The target is a STAS domain-containing protein from an Omnitrophica bacterium.

Target sequence: MSSENSKFDQESRVEDGIVIWEVNGALRQDNLGDLKKKLGKLLHEGHHYFIFDFEGLNALDSQGIGFFISALREIRSRNGRMVLIRVDAKFAALFELTLLNRVFEMFTDLETAKKSFGPVKDKEPV

Starting nanobody, numbered sequentially along the chain: QVQLVESGGGLVQPGGSLRLSCAASGSDSDLLLMGWYRQAPGEQRESVASMNFVGRTNYADSVKGRFTISRDNAKNTVALQMNSLKPEDTAVYYCHALYYSSGIFNLYWGQGTQVTVSS

Co-folded model of the target and the binder:
């Protein structure tokens, strides 16, 4: 897969109490502000369960990875959960080499990821 | 800089137990993952167990049900409880830690501690 200078785009929806967040194109540092603001808004609105869909993502640098690390911290601090789906093979290989595959939970598809939330929807008091 | 200090290795009989400990110097906010690899003579280093900063664990199939990784919340320390030890568990065990700060990833390794399982 070749890296392209693609416009970054993102959209989200809620299914069964889970935010499904699609990220597309090239995630660069100047896109991170909008992502951080949207995450903050979703968390403030009471959303604590997130699936990020990477199918359309074709470029991700260390600053973009930093966003997902920060998101994981924020979501977890609210006793929530974050998983990634449809991570392209080149990103998955990089994650394995860097041990990020042990930091991020990843599933191949939406259905499998949604099943992983079943028992974990029980929440602990903060 | 981050330093990792392992302890707890040694010689033990088959069926016995050992507890390895690894203390990490550094900021908890930068720590993503701590864990253990092992390497037997003539073999490749293999992952044994890890725990990330949100408490998610991973284990090698060969140690599931026998080894438990845990974190000492009072000391930036991870421990590996090794039960039902077998001769094939004989190896040098290395603590490792993954840190992220300001766009930079750093992977640190301890110097290793010998575990020998022999009658």
């Amino acid at each position: 897969m070749s890296s392209e200078n693609s416009k970054f785009d993102q959209e989200s929806r809620v299914e069964d109490g889970i935010v499904i967040w699609e990220v597309n194109g090239a995630l660069r540092q100047d896109n991170l502000g909008d992502l951080k603001k949207k995450l903050g808004k979703l968390l403030h609105e009471g959303h604590h369960y997130f699936i990020f869909d990477f199918e359309g993502l074709n470029a991700l640098d260390s600053q973009g990875i930093g966003f997902f690390i920060s998101a994981l911290r924020e979501i977890r601090s609210r006793n929530g959960r974050m998983v990634l789906i449809r991570v392209d093979a080149k990103f998955a290989a990089l994650f394995e080499l860097t041990l990020l595959n042990r930091v991020f939970e990843m599933f191949t598809d939406l259905e499998t990821a949604k099943k992983s939330f079943g028992p974990v929807k029980d929440k602990e008091p903060v | 800089q981050v330093q990792l200090v392992e302890s707890g290795g040694g010689l033990v009989q088959p069926g016995g137990s050992l507890r390895l400990s690894c203390a990490a110097s550094g900021s908890d906010s930068d720590l993503l993952l701590m864990g253990w690899y092992r390497q037997a003579p003539g073999e490749q280093r293999e992952s044994v167990a890890s725990m990330n900063f949100v408490g998610r664990t991973n284990y090698a199939d060969s140690v599931k049900g026998r080894f438990t990784i845990s974190r000492d919340n009072a000391k930036n320390t991870v421990a590996l409880q090794m039960n039902s030890l077998k001769p094939e568990d004989t190896a040098v065990y290395y603590c490792h830690a993954l840190y992220y700060s300001s766009g930079i990833f750093n992977l640190y390794w301890g110097q290793g501690t010998q575990v020998t399982v022999s009658s």

All structures and shifts in binding described here are computed, and none has been checked by experiment.

## Round 1: L31S and L32F

With L31S and L32F in CDR1, predicted binding is much weaker than for the starting design. The binder's Leu31 only grazes target Arg73, while its Leu32 rests against the hydrophobic target residues Ile69 and Val103. The variant cannot be placed reliably, so its contacts are unknown. A phenyl ring may fit poorly where leucine sat, but either change could be responsible. The starting sequence remains the working design.

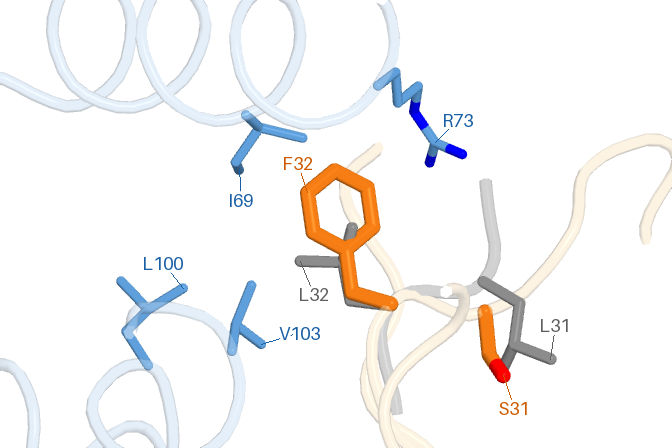
L31S and L32F laid onto the earlier design's pose near target Ile69, Arg73 and Val103, with old side chains gray, new ones orange and target residues blue. Each close-up shows one of several predicted models, with close polar atoms joined by dashes; the text goes by what most predictions agree on, which may be fewer bonds.

## Round 2: I104T and F105L

The CDR3 pair I104T and F105L scores above the working design in the calculation. Binder position 104 has no lasting contact with the target as either isoleucine or threonine. At binder position 105, phenylalanine lies against target Ile65, Ile69 and Leu100, whereas leucine keeps Leu100 and trades the isoleucines for Thr98. The smaller, flexible side chain may settle more comfortably here, although its effect cannot be separated from that of I104T. Both changes enter the working design.

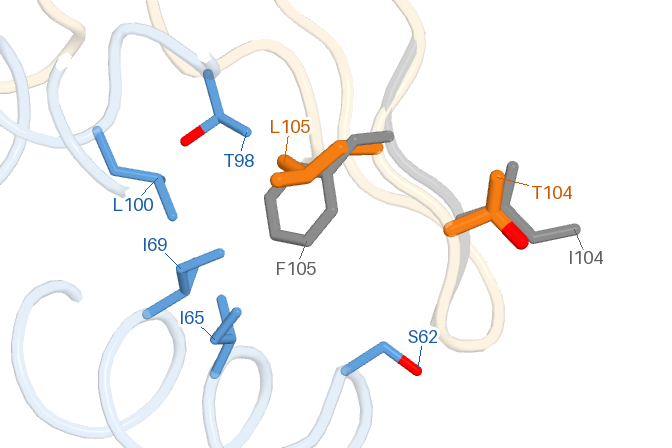
I104T and F105L beside target Ile65, Ile69, Thr98 and Leu100.

## Round 3: L32Q and Y100L

The calculation strongly disfavors L32Q in CDR1 combined with Y100L in CDR3. The binder's Gln32 still meets target Ile69, but brings a polar amide to a hydrophobic neighbor. Replacing binder Tyr100 with leucine also preserves contact with Ile69, while giving up the contact with target Gly66 and a hydrogen bond to the backbone of target Ser62. Elsewhere, the backbone of binder Val54 loses its hydrogen bond to target Arg76. Neither change is kept.

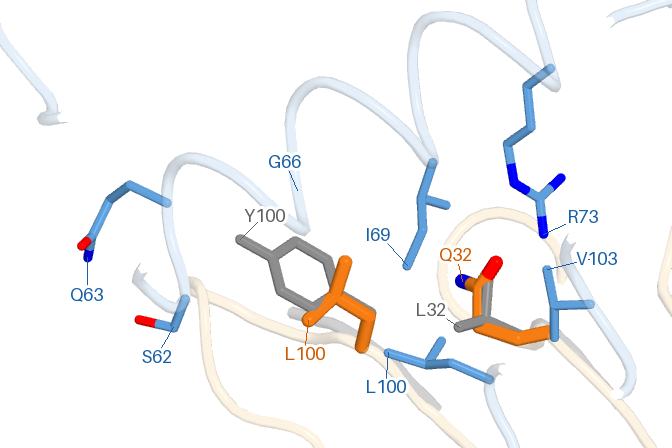
L32Q and Y100L near target Ser62, Gly66 and Ile69.

## Round 4: L32F and L33P

Pairing L32F with L33P in CDR1 makes predicted binding far weaker. In the working design, binder Leu32 touches target Ile69, and binder Leu33 lies against target Leu99 and Arg102. No dependable arrangement emerges for the variant. Proline restricts the backbone and removes an amide hydrogen, so it could distort the loop, but Phe32 is also a suspect. Both leucines stay.

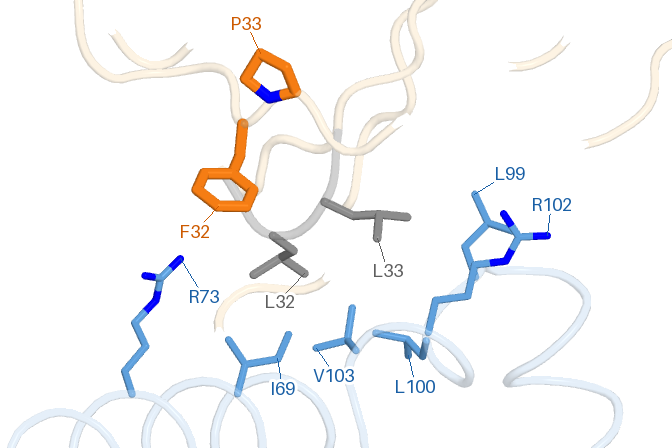
L32F and L33P superposed on the earlier design's pose, near target Ile69, Leu99 and Arg102.

## Round 5: L31F

L31F leaves predicted binding about where it was. Binder Leu31 hydrogen-bonds to target Arg73 through its backbone, whereas Phe31 makes no persistent contact. Hydrogen bonds from binder Ser29, Asn52 and Val54, to target Arg73, Val103 and Arg76 respectively, also disappear. Binder Asp30 gains a salt bridge with Arg73, which may offset these losses. The working design keeps Leu31.

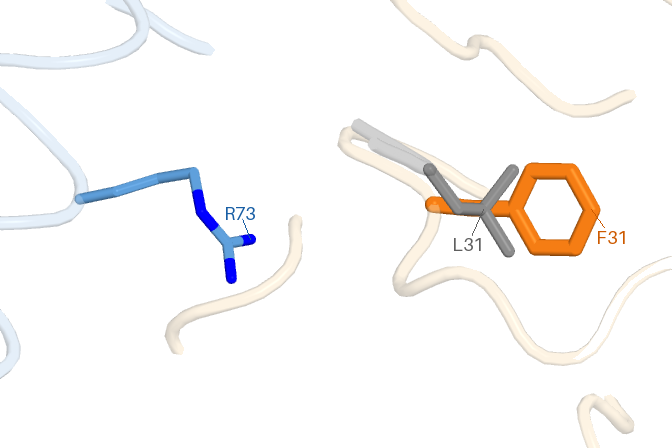
L31F beside target Arg73.

## Round 6: N58S and L105F

N58S in CDR2, together with the reversion L105F, is disfavored by the calculation. Binder Asn58 leans on target Arg102, a contact the shorter serine does not sustain. Binder Phe105 returns to target Ile65 and Ile69 and leaves Thr98. Binder Leu98 also loses target Leu99, while binder Val54 gains target Leu72. The result agrees with a preference for leucine at 105, though the serine may share the cost. The pair is dropped.

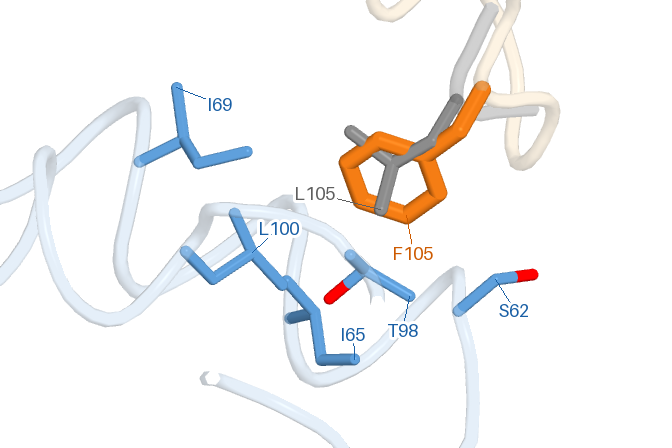
L105F among target Ile65, Ile69, Thr98 and Leu100.

## Round 7: L107T

With L107T in CDR3, the design scores about level with the working design in the calculation. Binder Leu107 reaches target Leu99, and the shorter, more polar threonine does not. The backbone hydrogen bond from binder Val54 to target Arg76 is lost too. Leu107 therefore seems to contribute little, perhaps because binder Leu33 and Leu98 also cover Leu99. The change is not adopted.

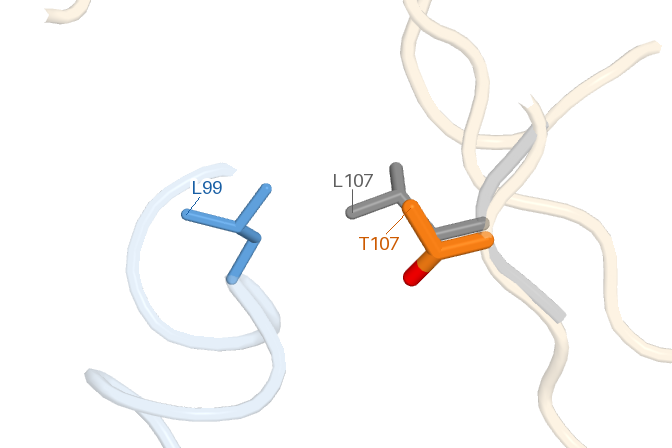
L107T beside target Leu99.

## Round 8: D30L and L33I

Predicted binding is weaker with D30L and L33I in CDR1. Binder Asp30 only brushes target Arg73; leucine makes fuller contact but removes a negative charge near that arginine. At binder position 33, isoleucine keeps target Leu99 and exchanges Arg102 for Val103. Binder Ser29 loses its backbone hydrogen bond to Arg73. Either the lost charge or isoleucine's branching close to the backbone could matter, and both changes are set aside.

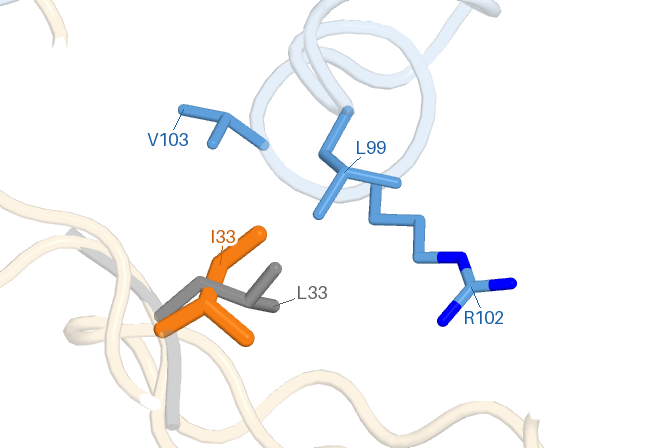
L33I near target Leu99, Arg102 and Val103.

## Round 9: V54T

The calculation favors V54T, a single change in CDR2. Binder Val54 touches target Arg76 and hydrogen-bonds to it through the backbone. Thr54 lacks that bond but lies against both Arg76 and target Leu72. Threonine has nearly the shape of valine, with a hydroxyl replacing a methyl, and this mixed character may suit a spot between a hydrophobic side chain and a charged one. Thr54 joins the working design.

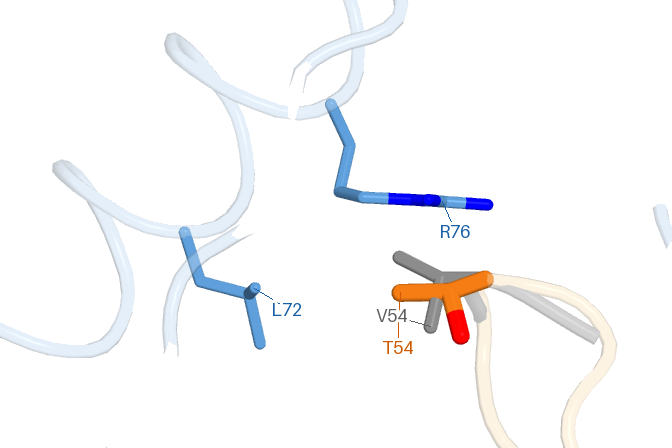
V54T beside target Leu72 and Arg76.

## Round 10: D30S and N52H

D30S in CDR1 and N52H in CDR2 together score far below the working design in predicted binding. Binder position 30 stays at the fringe of target Arg73, now without its charge. Binder Asn52 hydrogen-bonds to the backbone of target Arg102 and Val103, whereas histidine presses against Val103 and keeps only the bond to that residue. The ring probably cannot reproduce the geometry of the small amide, although D30S may contribute. Neither is carried forward.

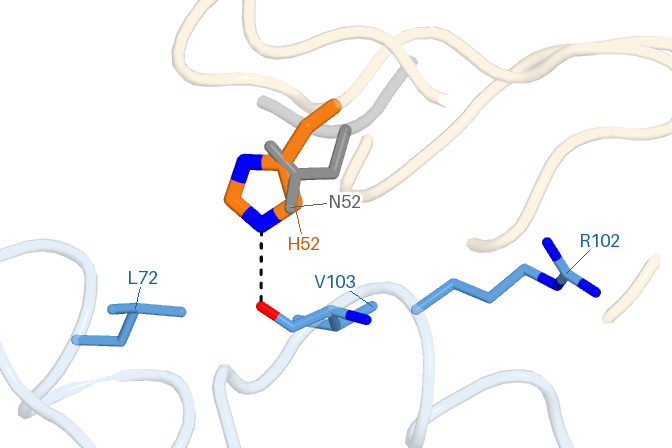
N52H near target Arg102 and Val103.

## Round 11: N58D

N58D makes no appreciable difference to predicted binding. Like the asparagine, binder Asp58 rests against target Arg102, and no salt bridge forms despite the opposite charges. Nearby, binder Arg56 leaves target Glu105, contacts Arg102 and hydrogen-bonds to the backbone of target Asn101 and Phe104. These alternative arrangements appear roughly equivalent, and Asn58 stays.

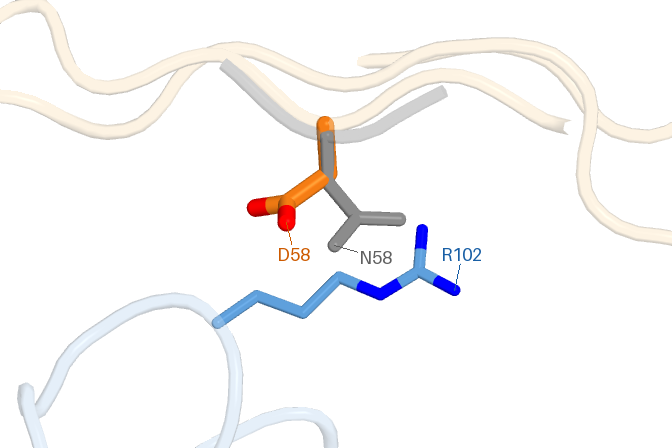
N58D beside target Arg102.

## Round 12: D30R and L32W

Introducing D30R and L32W into CDR1 greatly weakens predicted binding. Binder Asp30 sits at the edge of target Arg73, and binder Leu32 fits against target Ile69 and Val103. The variant's position on the target is too uncertain to read. Repulsion between the arginines and crowding by tryptophan are both plausible, but neither is demonstrated. The working design is unchanged.

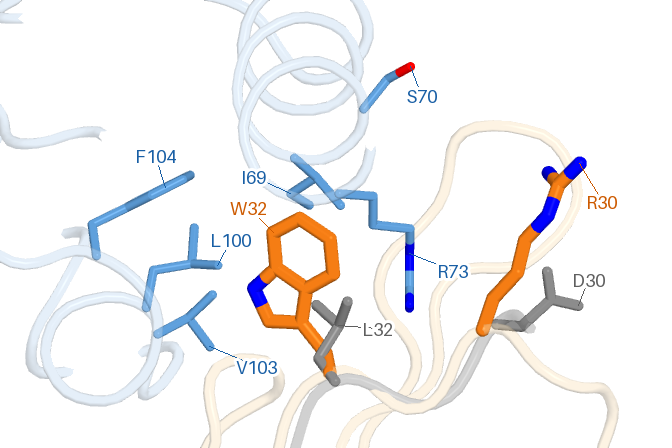
D30R and L32W overlaid on the earlier design's pose, near target Ile69, Arg73 and Val103.

## Round 13: D30W and L32Q

The combination of D30W and L32Q is heavily disfavored by the calculation. For all its size, binder Trp30 only skims target Arg73, as aspartate does. Binder Gln32 retains target Ile69 but loses Val103, suggesting that a polar side chain serves this hydrophobic patch poorly. Binder Leu31 gives up its backbone hydrogen bond to Arg73, and binder Leu98 shifts from target Leu99 to Leu100. Both changes are discarded.

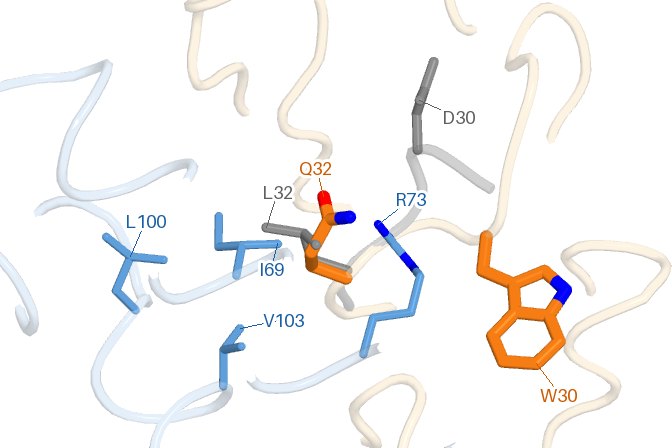
D30W and L32Q near target Ile69, Arg73 and Val103.

## Round 14: D30Y and L32Y

With D30Y and L32Y, predicted binding is much weaker. Binder Tyr30 lies against target Arg73, and binder Tyr32 adds Arg73 to leucine's contacts with target Ile69 and Val103. Binder Phe53 gains target Arg76, while binder Leu31 loses its backbone hydrogen bond to Arg73. The broader contact does not explain so large a drop; strain in CDR1 or the loss of the aspartate's charge might. Asp30 and Leu32 remain in the binder.

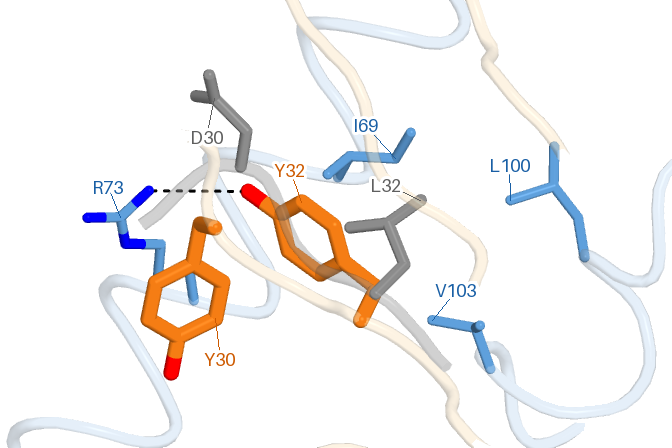
D30Y and L32Y around target Ile69, Arg73 and Val103.

## Round 15: N58T

The calculation neither favors nor disfavors N58T. Threonine at binder position 58 touches target Arg102 just as asparagine does. Since aspartate is tolerated too, this contact seems not to require the amide. The working design retains Asn58.

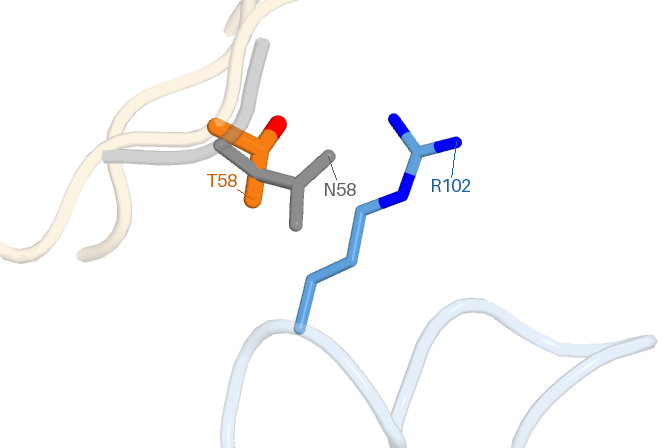
N58T next to target Arg102.

## Round 16: S50T

Predicted binding holds steady with S50T in CDR2. Binder Ser50 hydrogen-bonds to target Arg102, and threonine preserves the bond while adding nonpolar contact with the same residue. There is apparently room for the extra methyl group, but no clear benefit from it. Ser50 is kept.

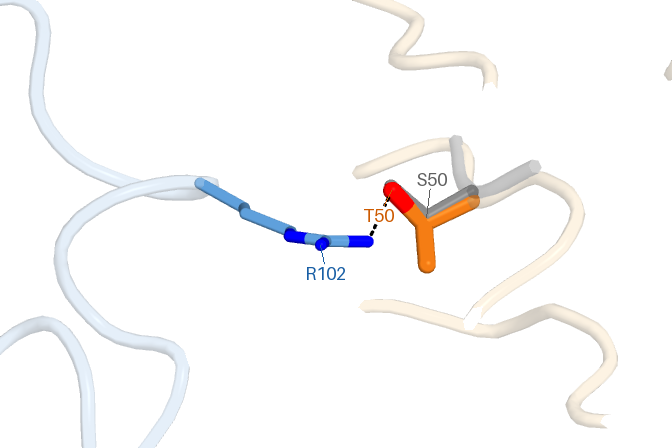
S50T beside target Arg102.

## Round 17: F53E and G103T

F53E in CDR2 with G103T in CDR3 gives far weaker predicted binding. Binder Phe53 lies against target Leu72 and Arg73; glutamate exchanges this for salt bridges with Arg73 and Arg76. Binder Gly103 hydrogen-bonds through its backbone to target Ser62, whereas threonine merely grazes target Gln63, and binder Tyr100 loses its own bond to Ser62. The salt bridges may not repay the lost aromatic packing, or threonine may disturb a loop shape that glycine permits. Neither change is retained.

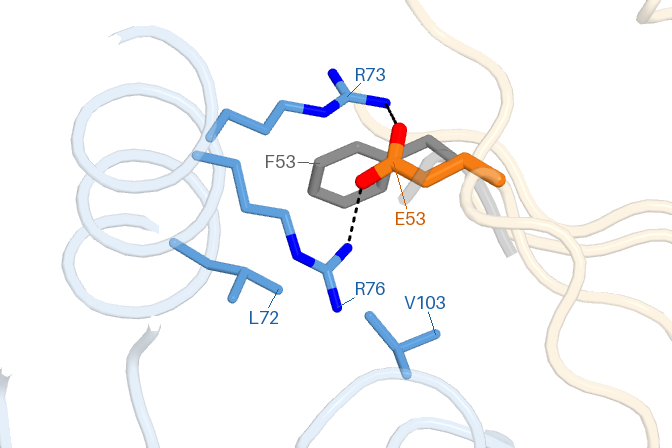
F53E near target Leu72, Arg73 and Arg76.

## Round 18: N58D and Y100F

N58D combined with Y100F scores about the same as the working design in predicted binding. Binder Asp58 now makes only slight contact with target Arg102. Binder Phe100 loses tyrosine's hydrogen bond to the backbone of target Ser62 but still covers target Gly66 and Ile69. Because N58D alone makes little difference, the hydroxyl appears dispensable as long as the ring remains. The working design stands.

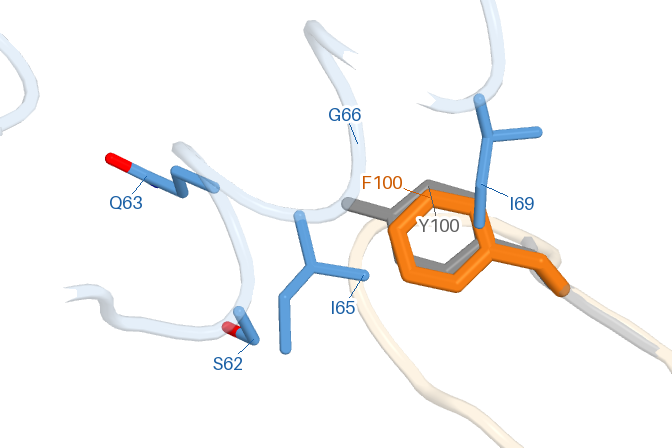
Y100F near target Ser62, Gly66 and Ile69.

## What the target asks of a binder

The best design is the one reached in round 9. It carries V54T, I104T and F105L, and its predicted binding is much stronger than that of the starting nanobody, with a confidently modelled interface.

Final sequence: QVQLVESGGGLVQPGGSLRLSCAASGSDSDLLLMGWYRQAPGEQRESVASMNFTGRTNYADSVKGRFTISRDNAKNTVALQMNSLKPEDTAVYYCHALYYSSGTLNLYWGQGTQVTVSS

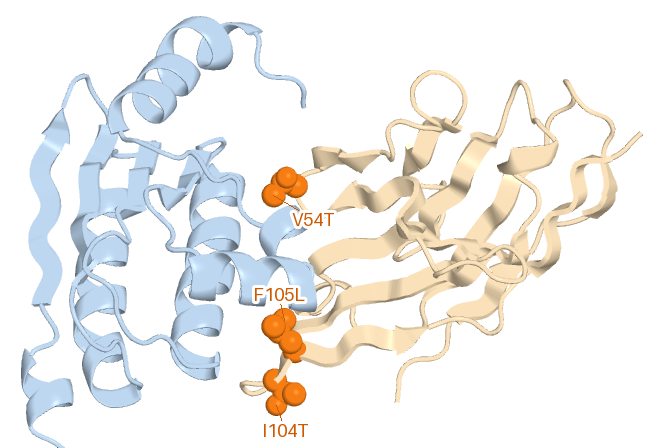
The final complex, with the target pale blue, the binder pale orange and the side chains that differ from the start shown as orange spheres.

The predictions favor moderately sized hydrophobic side chains over the target's nonpolar surface. Binder Leu32 covers target Ile69 and Val103, binder Leu33 covers Leu99 and Arg102, and binder Leu105, favored together with Thr104, meets Thr98 and Leu100. Aromatic rings appear suited to binder position 100, over target Gly66 and Ile69, and position 53, against target Leu72 and Arg73. The clearest single preference is for threonine over valine at binder position 54, beside target Leu72 and Arg76.

Small polar groups complete the modelled interface. Binder Asn52 bonds to the target backbone at Arg102 and Val103, and binder Ser47 and Ser50 bond to Arg102. The binder's backbone engages target Arg73 at Ser29 and Leu31, and target Ser62 at Gly103, while binder Arg56 forms a salt bridge with target Glu105. Binder positions 31, 50, 58 and 107 tolerate the single substitutions tried.

The calculations argue against aromatic residues or glutamine at binder position 32, and against replacing binder Asp30, Leu33, Asn52, Phe53 or Gly103 or removing the ring at position 100. Each of these warnings rests on paired changes, so individual blame is uncertain. Added bulk or new salt bridges bring no predicted gain in these rounds; what the predictions favor is a close hydrophobic fit with the hydrogen bonds around target Arg73 and Arg102 preserved.